The target is the antitoxin component of a toxin-antitoxin system, a TIGR02293 family protein from Rhodovibrionaceae, and the sequence may cover just one domain. The site lies in its C-terminal portion, where helices and loops present hydrophobic side chains among several arginines. The binder is a nanobody, numbered sequentially rather than by an antibody scheme.

Target sequence: MALVLKADEYLAAQKAAEPSEHLPVVDLVRNGLPVSLVEEAAGRLGVSLQDLTSLGILAARTVAHSRKQGRFSPQQSDRVSRFFRVFQHGVDTFGSSDRARRWFERPTRALGGSRPVDLLDTDEGAGLVDDLLTRIDHGLAA

Starting binder: DVQLQESGGGLVQAGGSLRLSCAASGSISNAQMMGWWRQAPGKEREFVARILRDGLTTLADSVKGRFTISIDSAENTLALQMNRLKPEDTAVYYCFALDRGDYWGQGTQVTVSS

Folding the sequences together gives this model.
């Protein structure tokens, strides 16, 4: 049985309303994301593997090692998957990857002065960023 | 913390114009989003217009083509230009800012008579 998703299917599954539609993503992350899948999914979001290293999501040596193995480790896959989920939300909020990237790289007072991208290293930090994007989406006063 | 004070409300005949201003006590350029909401008697507060830090604007369908939202960074104010006003635009208009948290102004009354 091959755990195979195309990049657009992977990204769509991360946004699915039905919890069961996320299970292929869970399975792929547990087995390690193929490097080619990550490269293609990043490209659809307007970023490259090099961008992922410059943003601090992956180390350059991790990318080199993973290319040799064909897959990222489950731990690195979880980091990448978390970035894709939150960055996709940012693209939706701001309407383009360029706008989203600028927002993720800018120190933000609502996040205690942190850059949003720098908070994606933990699940708690990613949650804070995702919540802020939701507040921006709704313009909520509540 | 940001304190917001609206001005420019009043009584105007249908078809007329008003310009609302919202003065902010803190730097407006740091807010993630600013906007205008309104509340008519007996109704829930409703969205009118917003502007994001990068300048992207969104207006409610009911006011598109008639209202314009803008920021004057030099004066540290948010503005709402309201043209071709209708009686259904009658409401208290509130300035809102998303910065460290959520900040609301006290509101300014806009009344449009037929």
């Amino acid at each position: 049985m091959a755990l195979v998703l195309k990049a657009d299917e992977y990204l769509a599954a991360q946004k699915a309303a039905e919890p069961s539609e996320h299970l292929p993503v869970v399975d792929l992350v547990r087995n390690g994301l193929p490097v080619s899948l990550v490269e293609e999914a990043a490209g659809r979001l307007g970023v490259s593997l090099q961008d992922l290293t410059s943003l601090g999501i992956l180390a350059a040596r991790t990318v080199a090692h993973s290319r040799k193995q064909g897959r990222f480790s489950p731990q690195q896959s979880d980091r990448v998957s978390r970035f894709f989920r939150v960055f996709q939300h940012g693209v939706d909020t701001f309407g383009s990857s360029d706008r989203a990237r600028r927002w993720f790289e800018r120190p933000t007072r609502a996040l205690g002065g942190s850059r949003p991208v720098d908070l994606l290293d933990t699940d708690e930090g990613a949650g804070l960023v995702d919540d802020l994007l939701t507040r921006i989406d709704h313009g909520l006063a509540a | 913390d940001v304190q917001l004070q609206e001005s420019g409300g009043g009584l105007v005949q249908a078809g007329g114009s008003l310009r609302l201003s919202c003065a902010a006590s803190g730097s407006i350029s740091n807010a993630q989003m600013m906007g205008w909401w309104r509340q008519a008697p007996g109704k829930e507060r409703e969205f009118v217009a917003r502007i994001l830090r990068d300048g992207l604007t969104t207006l409610a369908d009911s006011v598109k083509g008639r209202f314009t939202i803008s920021i004057d960074s030099a004066e540290n104010t948010l503005a709402l230009q309201m043209n071709r006003l209708k009686p259904e635009d009658t409401a208290v208009y509130y300035c809102f800012a998303l910065d460290r948290g959520d900040y609301w102004g006290q509101g300014t009354q806009v009344t449009v008579s037929s």

Every structure here is modelled, and every verdict on binding is a prediction drawn from that model, not a measurement. Each mutant is built on and compared with the reference, the best design so far. Mutated positions always belong to the binder.

## Mutant 1

Do L56->D and D99->E improve predicted binding? L56 in CDR2 only grazes the target's F94 and R99, while D99 in CDR3 forms a salt bridge with the target's R109.

Yes. D56 rests against the target's R99 and forms a salt bridge, and E99 keeps the bridge to R109 while adding packing. The pose also shifts: the binder's Q32, M33 and W37 gain contacts with the target's L132, L140 and A142, respectively, and some contacts with its I136 and G139 disappear. Better pairing with the arginines probably helps, though neither mutation can be credited alone. This mutant becomes the reference.

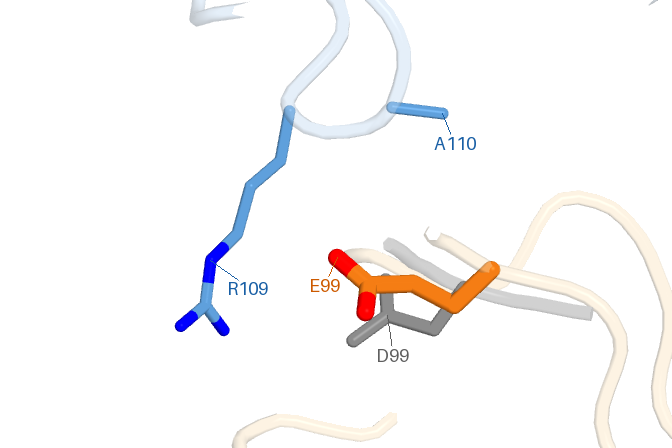
D99->E beside the target's R109 and A110, with the old side chain gray, the new one orange and target residues blue. These views use one predicted model apiece and draw its polar contacts as dashes; a bond that most other predictions lack is treated as absent in the text.

## Mutant 2

Say whether S29->R with R100->H raises predicted binding. S29 in CDR1 brushes the target's R106, and R100 in CDR3 lies against the target's R109 despite their like charges.

It doesn't; it lowers it sharply, and the model finds no reliable pose. An extra arginine near R106 could be repelled, but the effect of H100 cannot be separated from it.

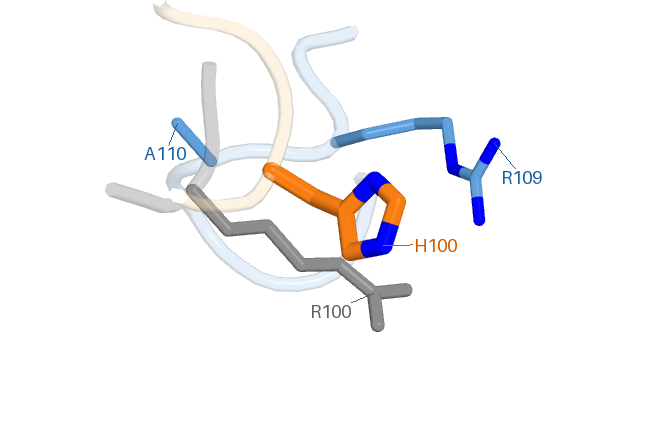
R100->H with the target's R109 and A110.

## Mutant 3

Would dropping the combination N30->K, L52->Y and R100->K mean missing a better binder? N30 in CDR1 and R100 both contact the target's R109, and L52 in CDR2 sits against its F94 and L140.

No, drop it; predicted binding declines steeply, with no dependable placement. K30 brings positive charge toward R109, K100 keeps positive charge there, and tyrosine may crowd the hydrophobic patch. Any of these might contribute.

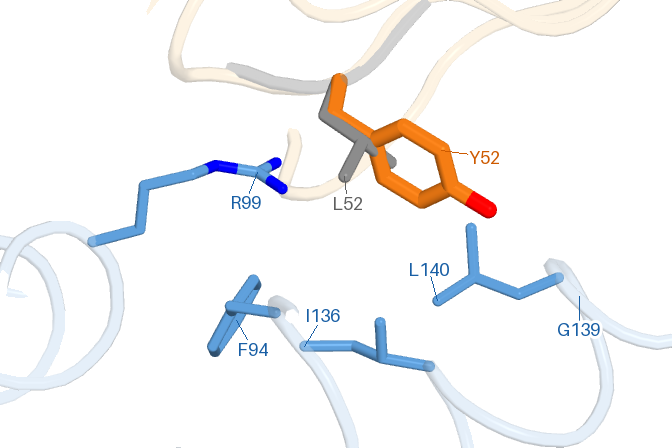
L52->Y, laid onto the reference pose, among the target's F94, I136 and L140.

## Mutant 4

What would you expect from R50->M with R100->Q? R50 in CDR2 lies against the target's G139 and L140 and hydrogen bonds to their backbone, while R100 still neighbors its R109.

Expect much weaker binding, as the model cannot settle on a complex. Methionine's side chain cannot donate those hydrogen bonds, which is a plausible cost. R100 has so far changed only alongside other residues, so its own role is unresolved.

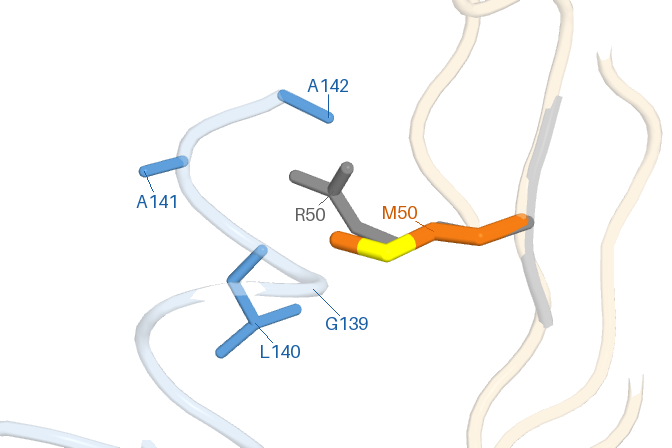
R50->M, laid onto the reference pose, near the target's G139, L140 and A142.

## Mutant 5

Does N30->D make the binder less effective in the model? The neutral N30 rests on the target's R109.

No, it is predicted to be more effective. D30 keeps the packing and adds a salt bridge to R109, although the binder's R50 loses its contacts with the target's G139. Aspartate is nearly the same shape as asparagine, so this single mutation points to charge as the benefit. It joins the reference.

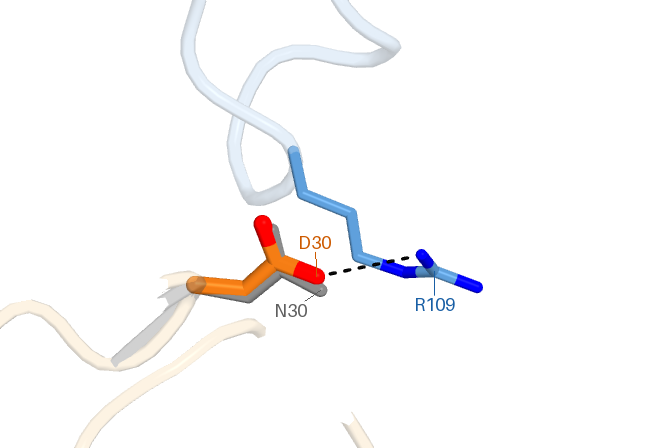
N30->D next to the target's R109.

## Mutant 6

Do D54->E and L98->F improve predicted binding? D54 in CDR2 forms a salt bridge with the target's R99, and L98 in CDR3 nestles against its R135 and I136.

No, they make it far worse, and no trustworthy pose emerges. Both mutations keep the chemical character but enlarge the side chain, suggesting that at least one position has little room to spare.

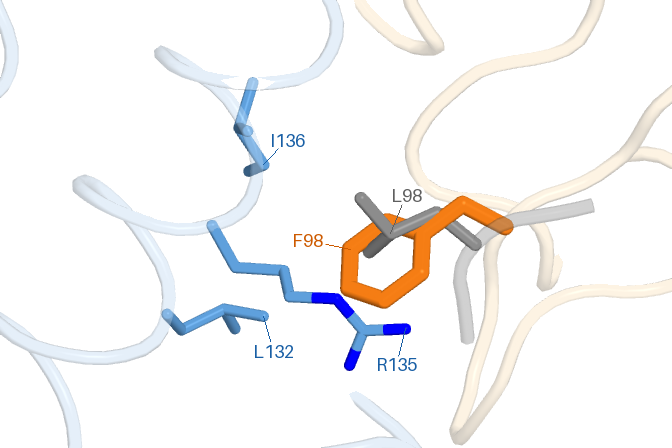
L98->F beside the target's L132, R135 and I136.

## Mutant 7

Say whether Q32->S with D54->Q raises predicted binding. Q32 in CDR1 hydrogen bonds to the target's W103 and touches its L132 and I136, while D54 pairs with its R99.

It doesn't; it lowers it greatly, leaving the binder's position uncertain. Serine is probably too short to do glutamine's job, and Q54 lacks the charge for a salt bridge. Either loss could matter.

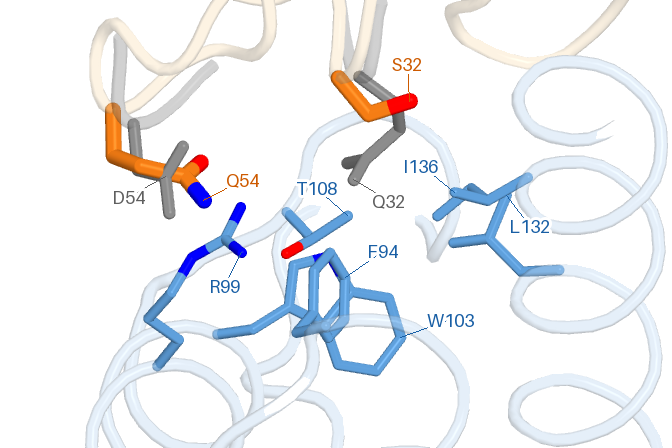
Q32->S and D54->Q, laid onto the reference pose, with the target's R99, W103, L132 and I136.

## Mutant 8

Would leaving out L52->I mean missing a better binder? L52 contacts the target's F94 and L140.

No, leave it out; predicted binding falls steeply, and the model offers no convincing arrangement. Isoleucine matches leucine in size and hydrophobicity but branches closer to the backbone. With nothing else changed, the likely lesson is that shape matters here.

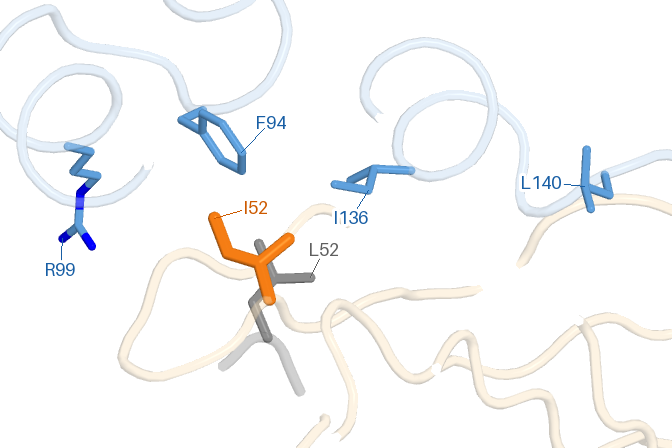
L52->I near the target's F94, I136 and L140.

## Mutant 9

What would you expect from R50->F, L52->F and L98->I together? R50 touches the target's L140 and hydrogen bonds to its backbone, L52 meets its F94 and L140, and L98 meets its R135 and I136.

Expect far weaker binding, with no credible pose. F50 gives up the hydrogen bond, and both leucine contacts are reshaped. The culprit is unclear, but hydrophobic character alone does not seem sufficient.

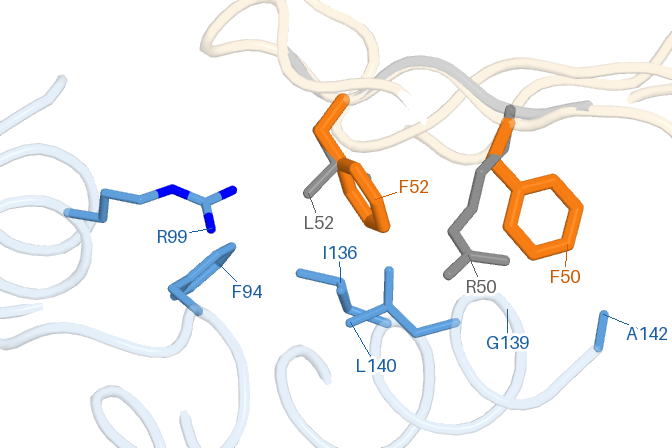
L52->F and R50->F, laid onto the reference pose, near the target's F94, G139 and L140.

## Mutant 10

Do L52->I and L98->Q make the binder less effective in the model? L52 lies on the target's F94 and L140, and L98 on its R135 and I136.

Yes, it is predicted to be much less effective, and its placement is unreliable. L52->I does this by itself in mutant 8, so we learn little about Q98 except that it offers no rescue.

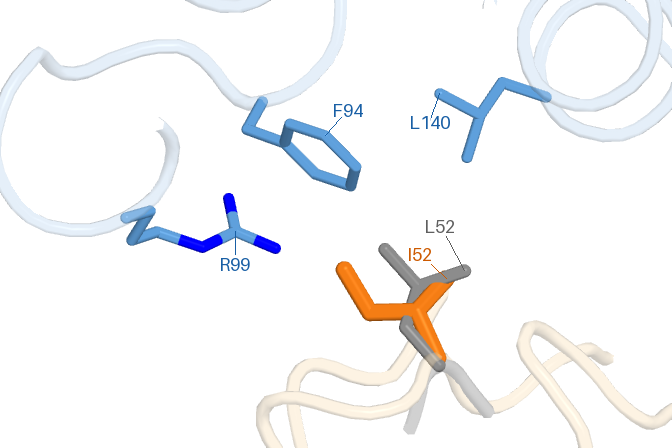
L52->I, laid onto the reference pose, with the target's F94, R99 and L140.

## Mutant 11

Do I28->V, R53->I and R100->W improve predicted binding? I28 in CDR1 has no consistent target contact, and R53 in CDR2 presses against the target's like-charged R106. In the current reference, R100 touches the target's A110 and hydrogen bonds through its own backbone to R135.

Yes. W100 keeps that backbone bond and spreads across the target's L128, D131, L132 and R135. I53 still contacts R106 without the repulsion, and V28 makes no steady contact. The binder's S27 gains a backbone hydrogen bond to the target's R109, while L98 and E99 lose contacts with its R135.

The broad tryptophan contact and the removal of positive charge are both plausible causes, though neither is isolated. Evidently the model does not require arginine at position 100. All three mutations enter the reference.

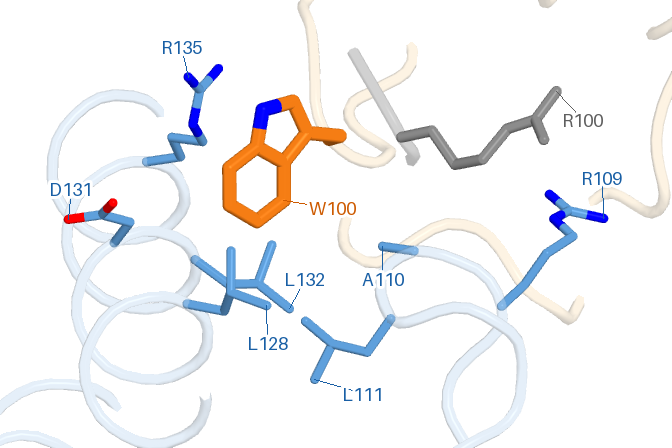
R100->W with the target's L128, D131, L132 and R135.

## Mutant 12

Say whether R50->W with L98->W raises predicted binding. R50 rests on the target's L140 and bonds to its backbone, and L98 now touches only its I136.

It doesn't; it lowers it severely, and no well-defined complex results. The large rings may not fit, or the loss of R50's hydrogen bond may be costly. The pair leaves both explanations open.

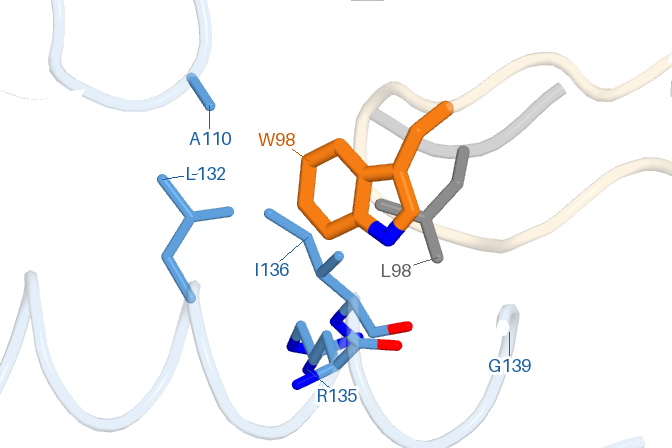
L98->W near the target's L132, R135 and I136.

## Mutant 13

Would discarding the combination D30->S, Q32->K and D56->K mean missing a better binder? D30 and D56 form salt bridges with the target's R109 and R99, respectively, and Q32 hydrogen bonds to its W103 while touching L132 and I136.

No, discard it; predicted binding drops a long way, and the pose is in doubt. Two salt-bridging acids are removed and two lysines face an arginine-rich surface, so a charge mismatch is a likely explanation.

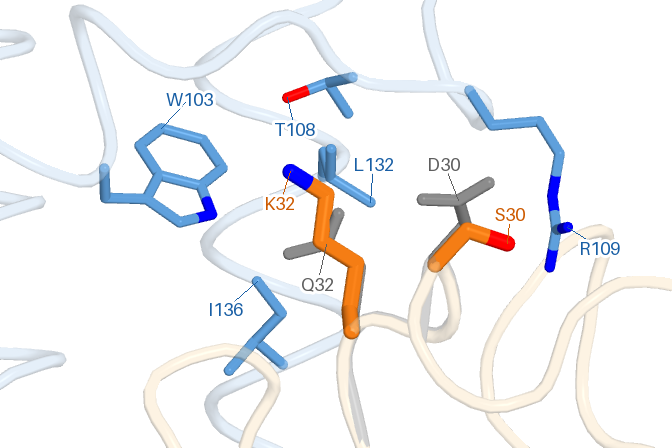
Q32->K and D30->S, laid onto the reference pose, with the target's W103, R109 and I136.

## Mutant 14

What would you expect from A31->Y? A31 in CDR1 makes only glancing contact with the target's R109.

Expect roughly unchanged binding. Y31 does lie against R109, but the added contact brings no clear predicted gain, perhaps because that arginine already has several partners. The reference keeps A31.

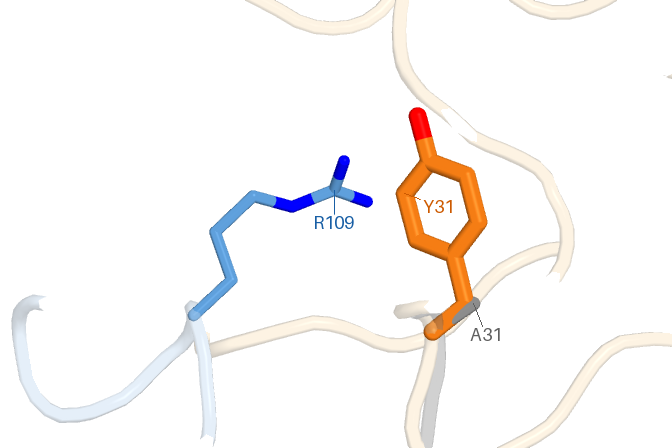
A31->Y beside the target's R109.

## Mutant 15

Does L52->T make the binder less effective in the model? L52 still spans the target's F94 and L140.

Yes, it is predicted to be far less effective. T52 loses F94 and scarcely reaches L140. Threonine is smaller and more polar than leucine and, like isoleucine, branches near the backbone, so it probably fills this patch poorly.

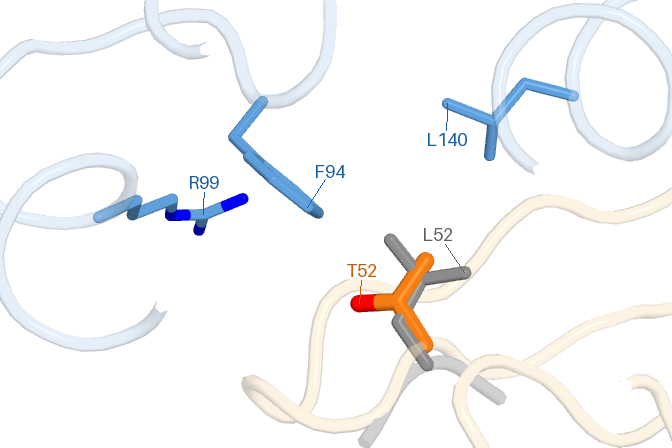
L52->T with the target's F94, R99 and L140.

## What the predictions favor

The best design is mutant 11, which carries I28->V, N30->D, R53->I, L56->D, D99->E and R100->W. It has a confidently modelled interface and is predicted to bind far better than the starting binder.

Final binder: DVQLQESGGGLVQAGGSLRLSCAASGSVSDAQMMGWWRQAPGKEREFVARILIDGDTTLADSVKGRFTISIDSAENTLALQMNRLKPEDTAVYYCFALEWGDYWGQGTQVTVSS

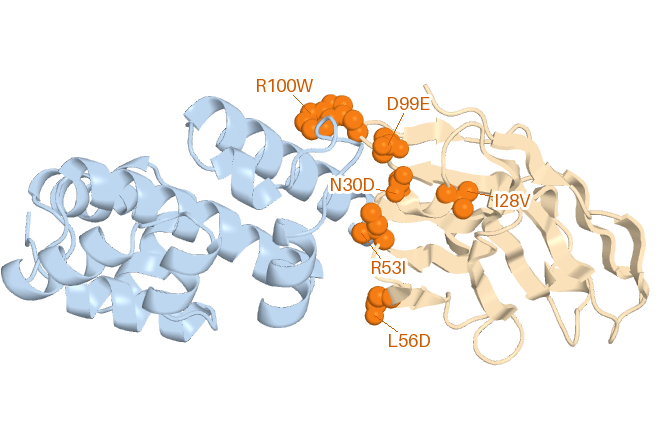
The final complex, with the target pale blue, the binder pale orange and side chains that differ from the start as orange spheres.

The predictions favor acidic side chains facing the target's arginines: binder D30 and E99 at R109, and D54 and D56 at R99. Position 30 has the cleanest evidence. They also favor, as part of one combined change, an uncharged I53 against the target's R106 and a broad aromatic W100 over its L128, D131, L132 and R135.

At the target's F94 and L140, the predictions favor leucine at binder position 52, where isoleucine and threonine each do much worse alone. Binder Q32, hydrogen bonded to W103, R50, bonded to the L140 backbone, and L98, resting on I136, also appear worth keeping, though they are only ever replaced in combinations.

The predictions argue against adding positive charge near the target's arginines, reshaping the leucine contacts or giving up those hydrogen bonds. Extra bulk at position 31 is tolerated but brings no expected advantage.